Target, the hydrogenase maturation factor HypA: MHELAVCQQLLNQVERLAVDRDATAVDRIVVSVGPLSGVEPHLLTQAFSVARSGTLAQHAELEVQTGPIKTRCRSCGTESQASASRLLCQSCGGWQVDVLEGTELMLMTVELSGLPATPRHHETEHEAGHARGVQ

Starting design, a helical minibinder of 84 residues: NRSLLLKKILKPLLIGLIEKIIYAKENIKDQEEFKRVAEGYYLEAWSIVDKFKAIAKGYKDKDLQETIREDMSDFNYTYYRLLQ

Predicted complex (target, then binder):
């Protein structure tokens, strides 16, 4: 039940992204699941197989990765990567930590198909990673 | 044996605090108030663990020290999941 609602929210986000890019299909979705998020990866995959029907992602492959837990120690101030089985400061062993990452589901990658061969006609500012062939 | 007795005391105390946080989550509708109440129980857990850590260090009991780390790590995991 919870994972199905998460999948529907994920698919809404993915479809908005696909529409914004004028894609006709979504081929692959990669998500990172925070270990502290309350989302179970296996159940998420099962819910996705149901939720994708009738969407642009109906044939998409879902890849679920386990995200990191990152903490800041209240005793020594060190930021470190922890695990669910050892949720402590990795530098000093202090147990009083603030969690900086590991509580959310993150959309990592969306692979699209049916994209236009060239960018849409529109002049734009030049930036790294964005081609500028505007005529 | 003292180490075994102390291990039997700590876990139930921490579980009791988790149960209070669960009750608060089910009965407090306002998320900010829930988080404040939950944080209060989290601070109680810190106080309890600090006392057990002092005892374990005083006896130089490395087995008890490891149990304390495991129990608090489990508490942290459950606590942060409940805040979601």
């Amino acid at each position: 039940m919870h994972e199905l609602a998460v999948c529907q929210q994920l698919l809404n986000q993915v479809e908005r992204l696909a529409v914004d890019r004028d894609a006709t299909a979504v081929d692959r979705i990669v998500v990172s699941v925070g270990p502290l998020s309350g989302v179970e990866p296996h159940l998420l995959t099962q819910a996705f197989s149901v939720a994708r029907s009738g969407t642009l992602a109906q044939h998409a492959e879902l890849e679920v990765q386990t995200g990191p837990i990152k903490t800041r120690c209240r005793s020594c101030g060190t930021e470190s990567q922890a695990s669910a089985s050892r949720l402590l400061c990795q530098s000093c062993g202090g147990w009083q930590v603030d969690v900086l990452e590991g509580t959310e589901l993150m959309l990592m990658t969306v692979e699209l198909s049916g994209l236009p061969a060239t960018p849409r006609h529109h002049e734009t500012e030049h930036e790294a990673g964005h081609a500028r062939g505007v005529q | 044996n003292r180490s075994l007795l102390l291990k039997k005391i700590l876990k139930p105390l921490l579980i009791g605090l988790i149960e209070k946080i669960i009750y608060a989550k089910e009965n407090i509708k306002d998320q900010e108030e829930f988080k404040r109440v939950a944080e209060g129980y989290y601070l109680e857990a810190w106080s309890i663990v600090d006392k057990f850590k002092a005892i374990a260090k005083g006896y130089k009991d490395k087995d008890l020290q490891e149990t304390i780390r495991e129990d608090m790590s489990d508490f942290n995991y459950t606590y942060y999941r409940l805040l979601q």

The site on HypA consisted mostly of loops, including Pro35 to Gly38, Glu40, Arg74, Ala84 to Leu88, Gly93, Trp95, Gln96 and Thr103, along with a strand from Val97 to Val99. All structures and binding outcomes here were computational estimates, and none was measured. Each variant was compared with the reference, meaning the best design up to that point, beginning with the starting design.

R81I replaced an arginine in binder helix 3 with a branched hydrophobic residue. The starting design could not be placed reliably on HypA, so none of its residues had assignable contacts. Effect on affinity: none expected. The variant's placement was equally uncertain, and Arg81 stayed.

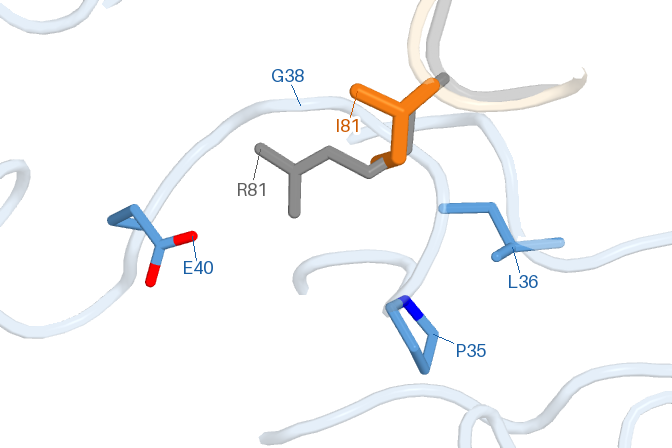
R81I near target Pro35, Leu36, Gly38 and Glu40, with the old side chain in gray, the new one in orange and target residues in blue. Here and below, any dashes link polar atoms that lie close in one sampled model; the description keeps to bonds found in a majority of the models.

M72I exchanged a flexible methionine in helix 3, its partners unknown, for a stiffer isoleucine. The result was predicted to be a looser binder than the reference. No dependable pose emerged to explain why, although side chains that branch close to the backbone generally suit helices less well than methionine.

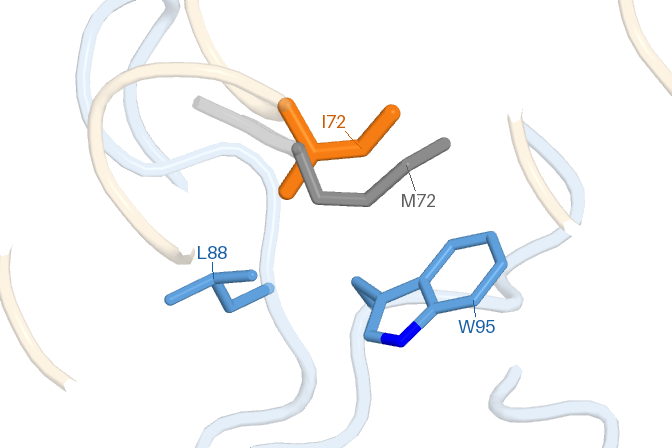
M72I with target Leu88 and Trp95.

Q84S shortened the binder's terminal loop residue, whose contacts were also unresolved. Predicted binding by this variant resembled that of the reference. The complex remained poorly defined, and the glutamine was kept.

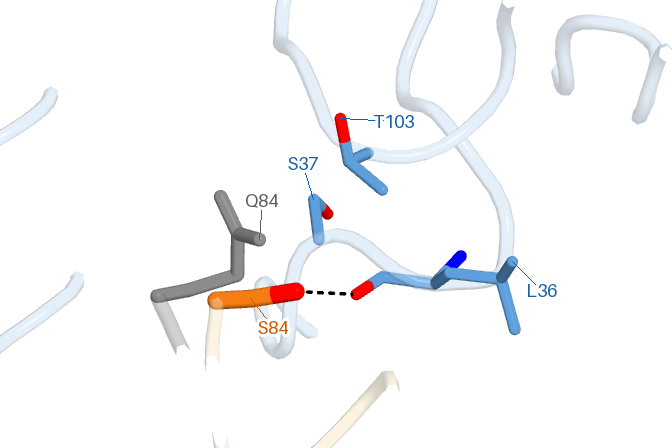
Q84S with target Leu36, Ser37 and Thr103.

D50E lengthened an acidic side chain in helix 2 that had no established partner. The variant was expected to keep its affinity. Carrying the same charge slightly farther out did not settle the binder's position, and the reference stood.

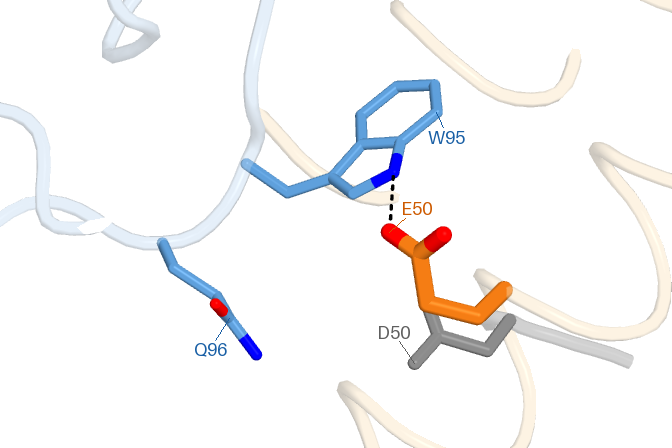
D50E with target Trp95 and Gln96.

S73R put a long, positive side chain in place of a small helix 3 serine with undetermined contacts. When it was introduced into the reference, computed binding declined. With neither pose trustworthy, the loss could not be traced to any interaction.

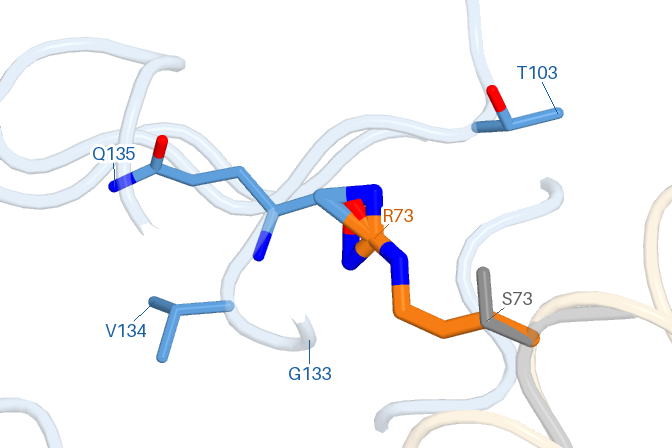
S73R with target Thr103, Gly133, Val134 and Gln135, the old binder laid onto the new pose.

D50N returned to the helix 2 aspartate, removing its charge while keeping roughly its shape. Predicted effect on affinity: detrimental. Again there were no reliable contacts to inspect. Since glutamate had been tolerated, the negative charge may have mattered more here than side-chain length.

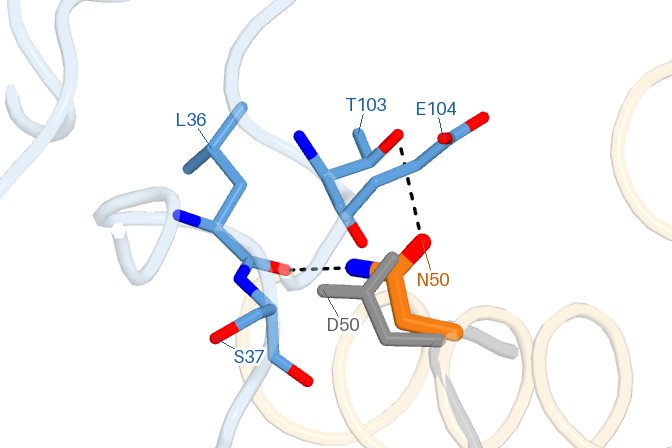
D50N with target Leu36, Ser37, Thr103 and Glu104, the old binder laid onto the new pose.

N76S traded a helix 3 amide, with no partner yet assigned, for a shorter hydroxyl side chain. The resulting design was modelled as a looser binder than the reference. Its orientation was too uncertain to supply a reason, and the starting design remained the reference.

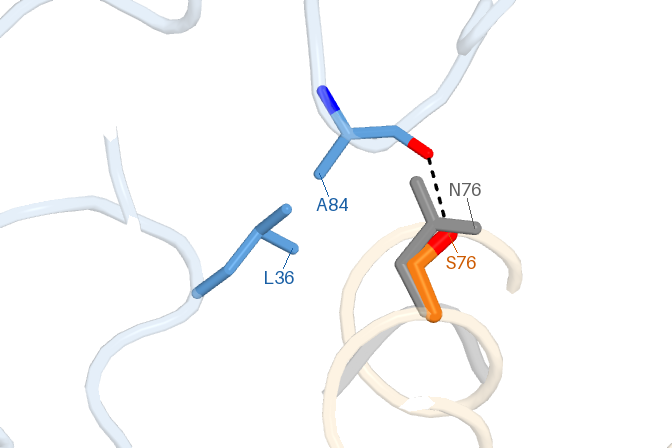
N76S with target Leu36 and Ala84, the old binder laid onto the new pose.

K53M replaced a helix 2 lysine, likewise without defined contacts, with an uncharged side chain of similar reach. Predicted binding by this variant far surpassed that of the reference. The binder now took a well-defined pose in which Met53 rested against target Trp95. Methionine can mould itself to an indole ring without burying a charge, which plausibly helped anchor the helix. K53M was carried forward as the new reference.

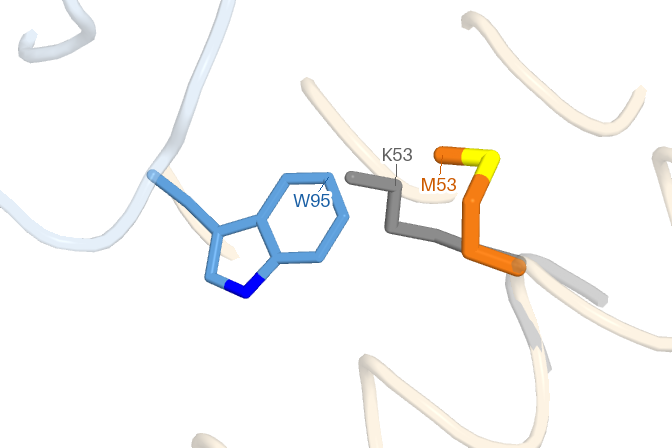
K53M with target Trp95.

Y77D put a short acid in place of the helix 3 tyrosine that lay against target Leu36 and Ala84. The variant was predicted to lose a great deal of affinity. It no longer had a reliable pose. Aspartate probably left that nonpolar patch uncovered while bringing a charge close to it.

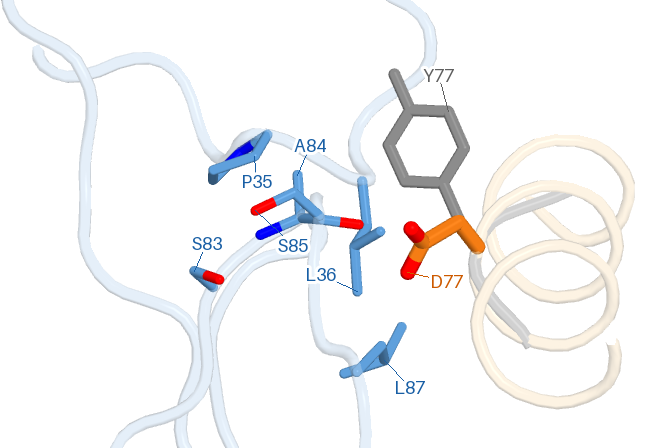
Y77D laid onto the earlier design's pose, with target residues including Leu36, Ala84 and Leu87.

S73H altered binder Ser73, which in the reference sat against target Arg86 and Leu88 and hydrogen-bonded to the backbone of Leu87. With histidine introduced, computed binding declined sharply. The binder's placement became uncertain. A serine bonded to the target's main chain implies a close approach, and there was probably too little room for a ring.

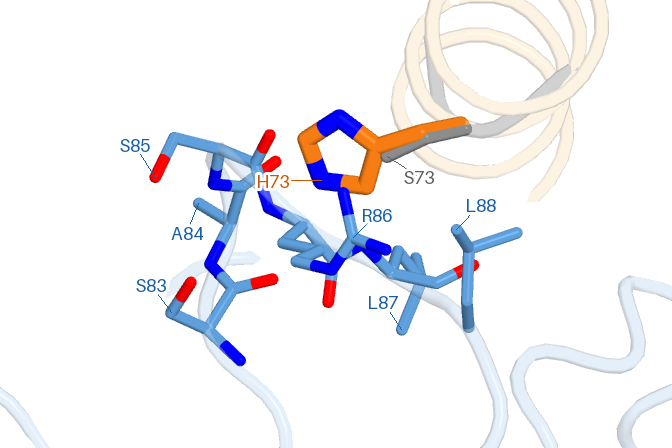
S73H laid onto the earlier design's pose, with the target stretch from Ser83 to Leu88.

Y77M exchanged the aromatic ring that covered target Leu36 and Ala84 for a flexible hydrophobic chain. Expected effect on affinity: strongly detrimental. This variant also lacked a dependable pose. Taken with Y77D, the result suggested that hydrophobic character alone was insufficient and that the patch favored tyrosine's broad, rigid shape. The K53M design remained the reference.

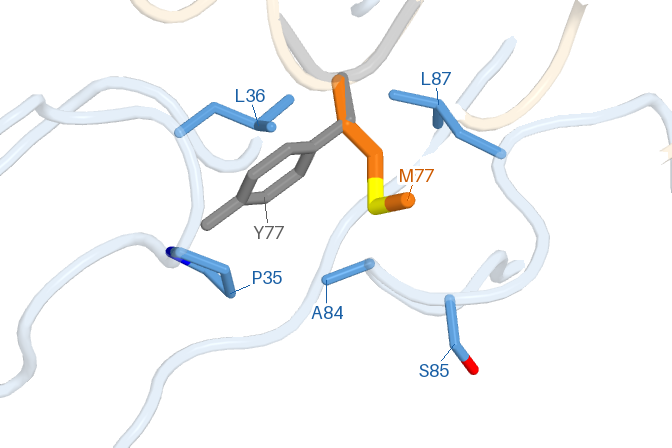
Y77M laid onto the earlier design's pose, with target residues including Pro35, Leu36 and Ala84.

Y42K replaced a helix 2 tyrosine that only grazed target Trp95 and Val97. The result was predicted to be a tighter binder than the reference. Lys42 itself lay near target Arg74, a pairing of like charges that could hardly explain the gain. Elsewhere, however, binder Trp46 came to rest on target Trp95, binder Asp50 gained a hydrogen bond to Gln96, and binder Ser73 gained one to the backbone of Ser85. Removing a bulky, poorly engaged ring may have let the rest of the interface seat better. Y42K+K53M became the reference.

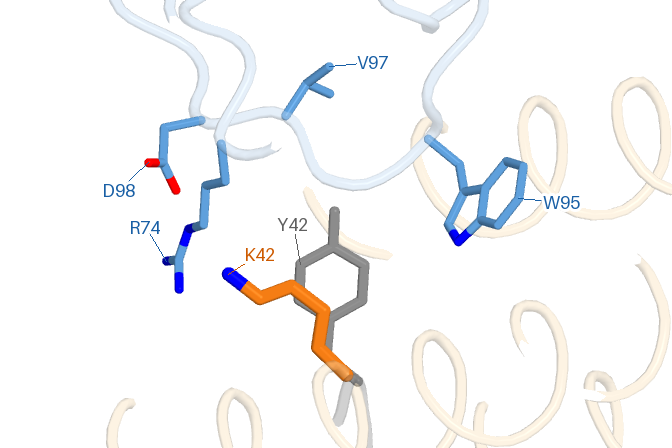
Y42K with target Arg74, Trp95, Val97 and Asp98.

W46N put a small amide in place of the helix 2 tryptophan that spanned target Arg74, Trp95 and Gln96. Modelled binding by this variant trailed that of the reference. Asn46 reached only Gln96, and the hydrogen bond from binder Asp50 to that residue disappeared. Binder Lys42 was no longer close to target Arg74, but any relief from repulsion apparently failed to make up for the lost indole surface. Trp46 was retained.

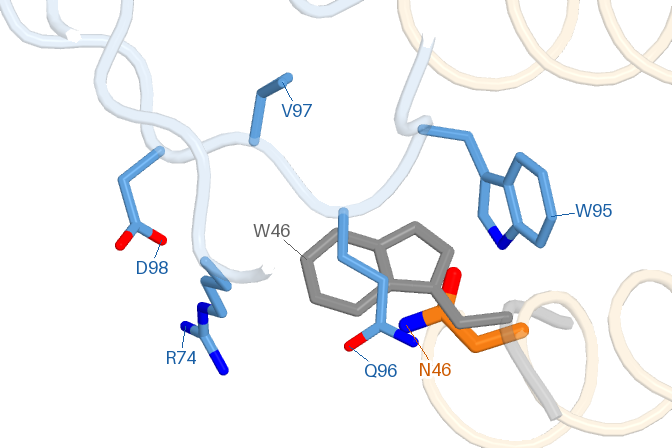
W46N with target Arg74 and the stretch from Trp95 to Asp98.

S73K changed the helix 3 serine, which by now hydrogen-bonded to the target backbone at Ser85 and Leu87 and touched Arg86 and Leu88. The variant was computed to lose affinity by a large margin. Lys73 kept the packing and the bond to Ser85, and binder Glu70 even gained a salt bridge to target Arg86, but the bond to Leu87 was gone. Arginine, histidine and lysine had all fared worse than serine here, which suggested that the position needed a small side chain able to meet the loop's backbone at short range.

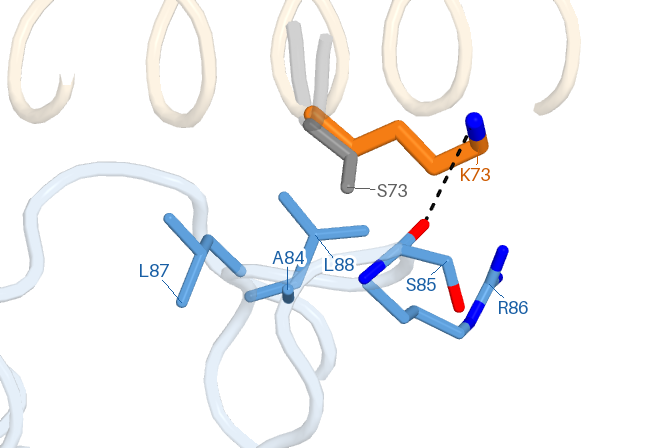
S73K with the target loop from Ala84 to Leu88.

K42L swapped the helix 2 lysine beside target Arg74 for a neutral, aliphatic residue. When it was introduced into the reference, predicted binding held steady. Leu42 made no consistent contact with the target, so the like-charge pairing vanished, but so did the bond from binder Ser73 to the backbone of target Ser85. Because leucine served about as well as lysine, the earlier gain at this position probably came from losing tyrosine rather than from adding a charge. Lys42 stayed in the reference.

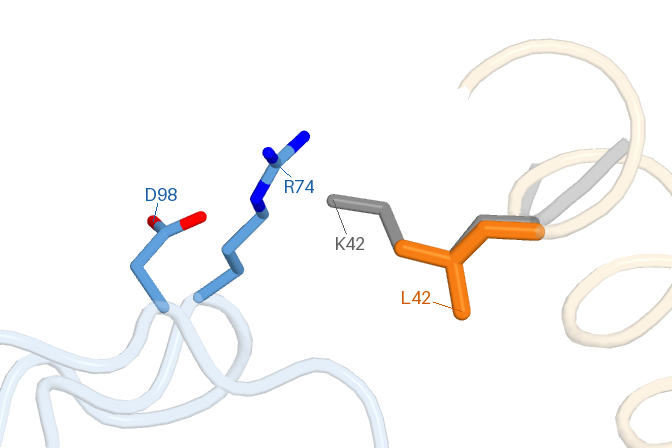
K42L with target Arg74 and Asp98.

V49G removed the side chain of a helix 2 valine that pressed against target Trp95. Predicted effect on affinity: beneficial. Gly49 only brushed the tryptophan, but binder Trp46 gained a backbone hydrogen bond with it and binder Ile68 came into contact with it, while a hydrogen bond from binder Asp50 to Trp95 was lost. Glycine usually costs a helix some stability, yet here the vacated space may have let the target's ring settle between helices 2 and 3. V49G was carried forward.

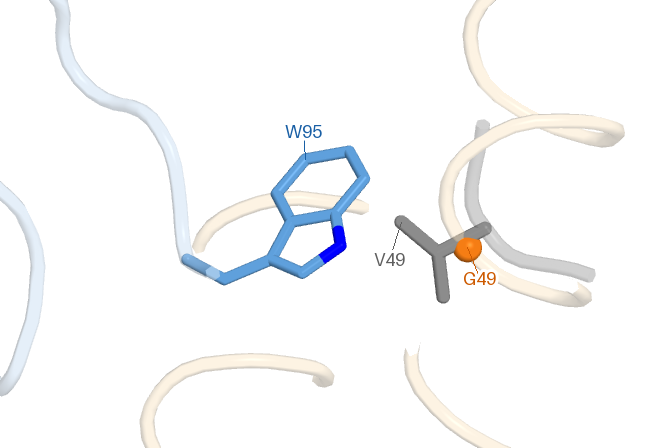
V49G with target Trp95.

The best design overall was Y42K+V49G+K53M, which had a confidently modelled interface and was predicted to bind far better than the starting design.

Its sequence: NRSLLLKKILKPLLIGLIEKIIYAKENIKDQEEFKRVAEGYKLEAWSIGDKFMAIAKGYKDKDLQETIREDMSDFNYTYYRLLQ

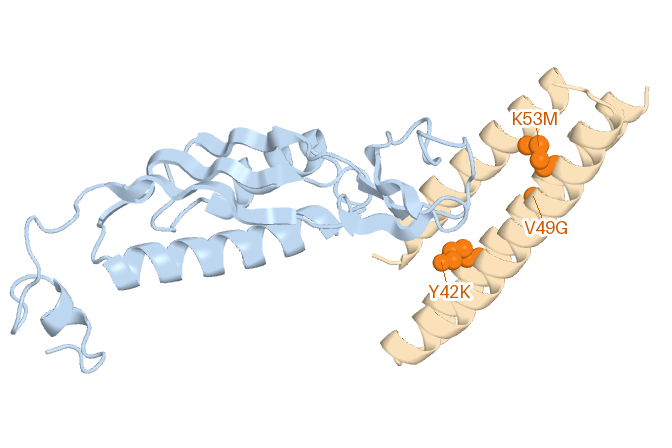
The whole final complex, with HypA in pale blue, the binder in pale orange and the side chains that differ from the start as orange spheres.

The predictions favored a binder that gave target Trp95 a roomy, largely nonpolar seat. In helix 2 this meant methionine rather than lysine at 53, a broad tryptophan at 46 and glycine rather than valine at 49, with Ile68, Arg69 and Met72 of helix 3 completing the surroundings. An acid was preferred at 50, where aspartate hydrogen-bonded to target Gln96. Position 42 accepted lysine or leucine and seemed best without the tyrosine ring.

Along helix 3, the predictions favored compact polar side chains facing the target's backbone: Ser73 bonded to Leu87, and Asn76 to Leu87 and Trp95. They also favored tyrosine at 77, over target Leu36 and Ala84. Binder Tyr80 extended this packing to target Val99, and binder Glu39, Glu66 and Arg81 formed salt bridges with target Arg74, Arg86 and Glu40 respectively, although none of these contacts was tested in a well-defined pose. The replacements to avoid most were larger side chains at 73 and loss of the ring at 77, followed by a small residue at 46 and, on less certain structural grounds, asparagine at 50, isoleucine at 72 and serine at 76.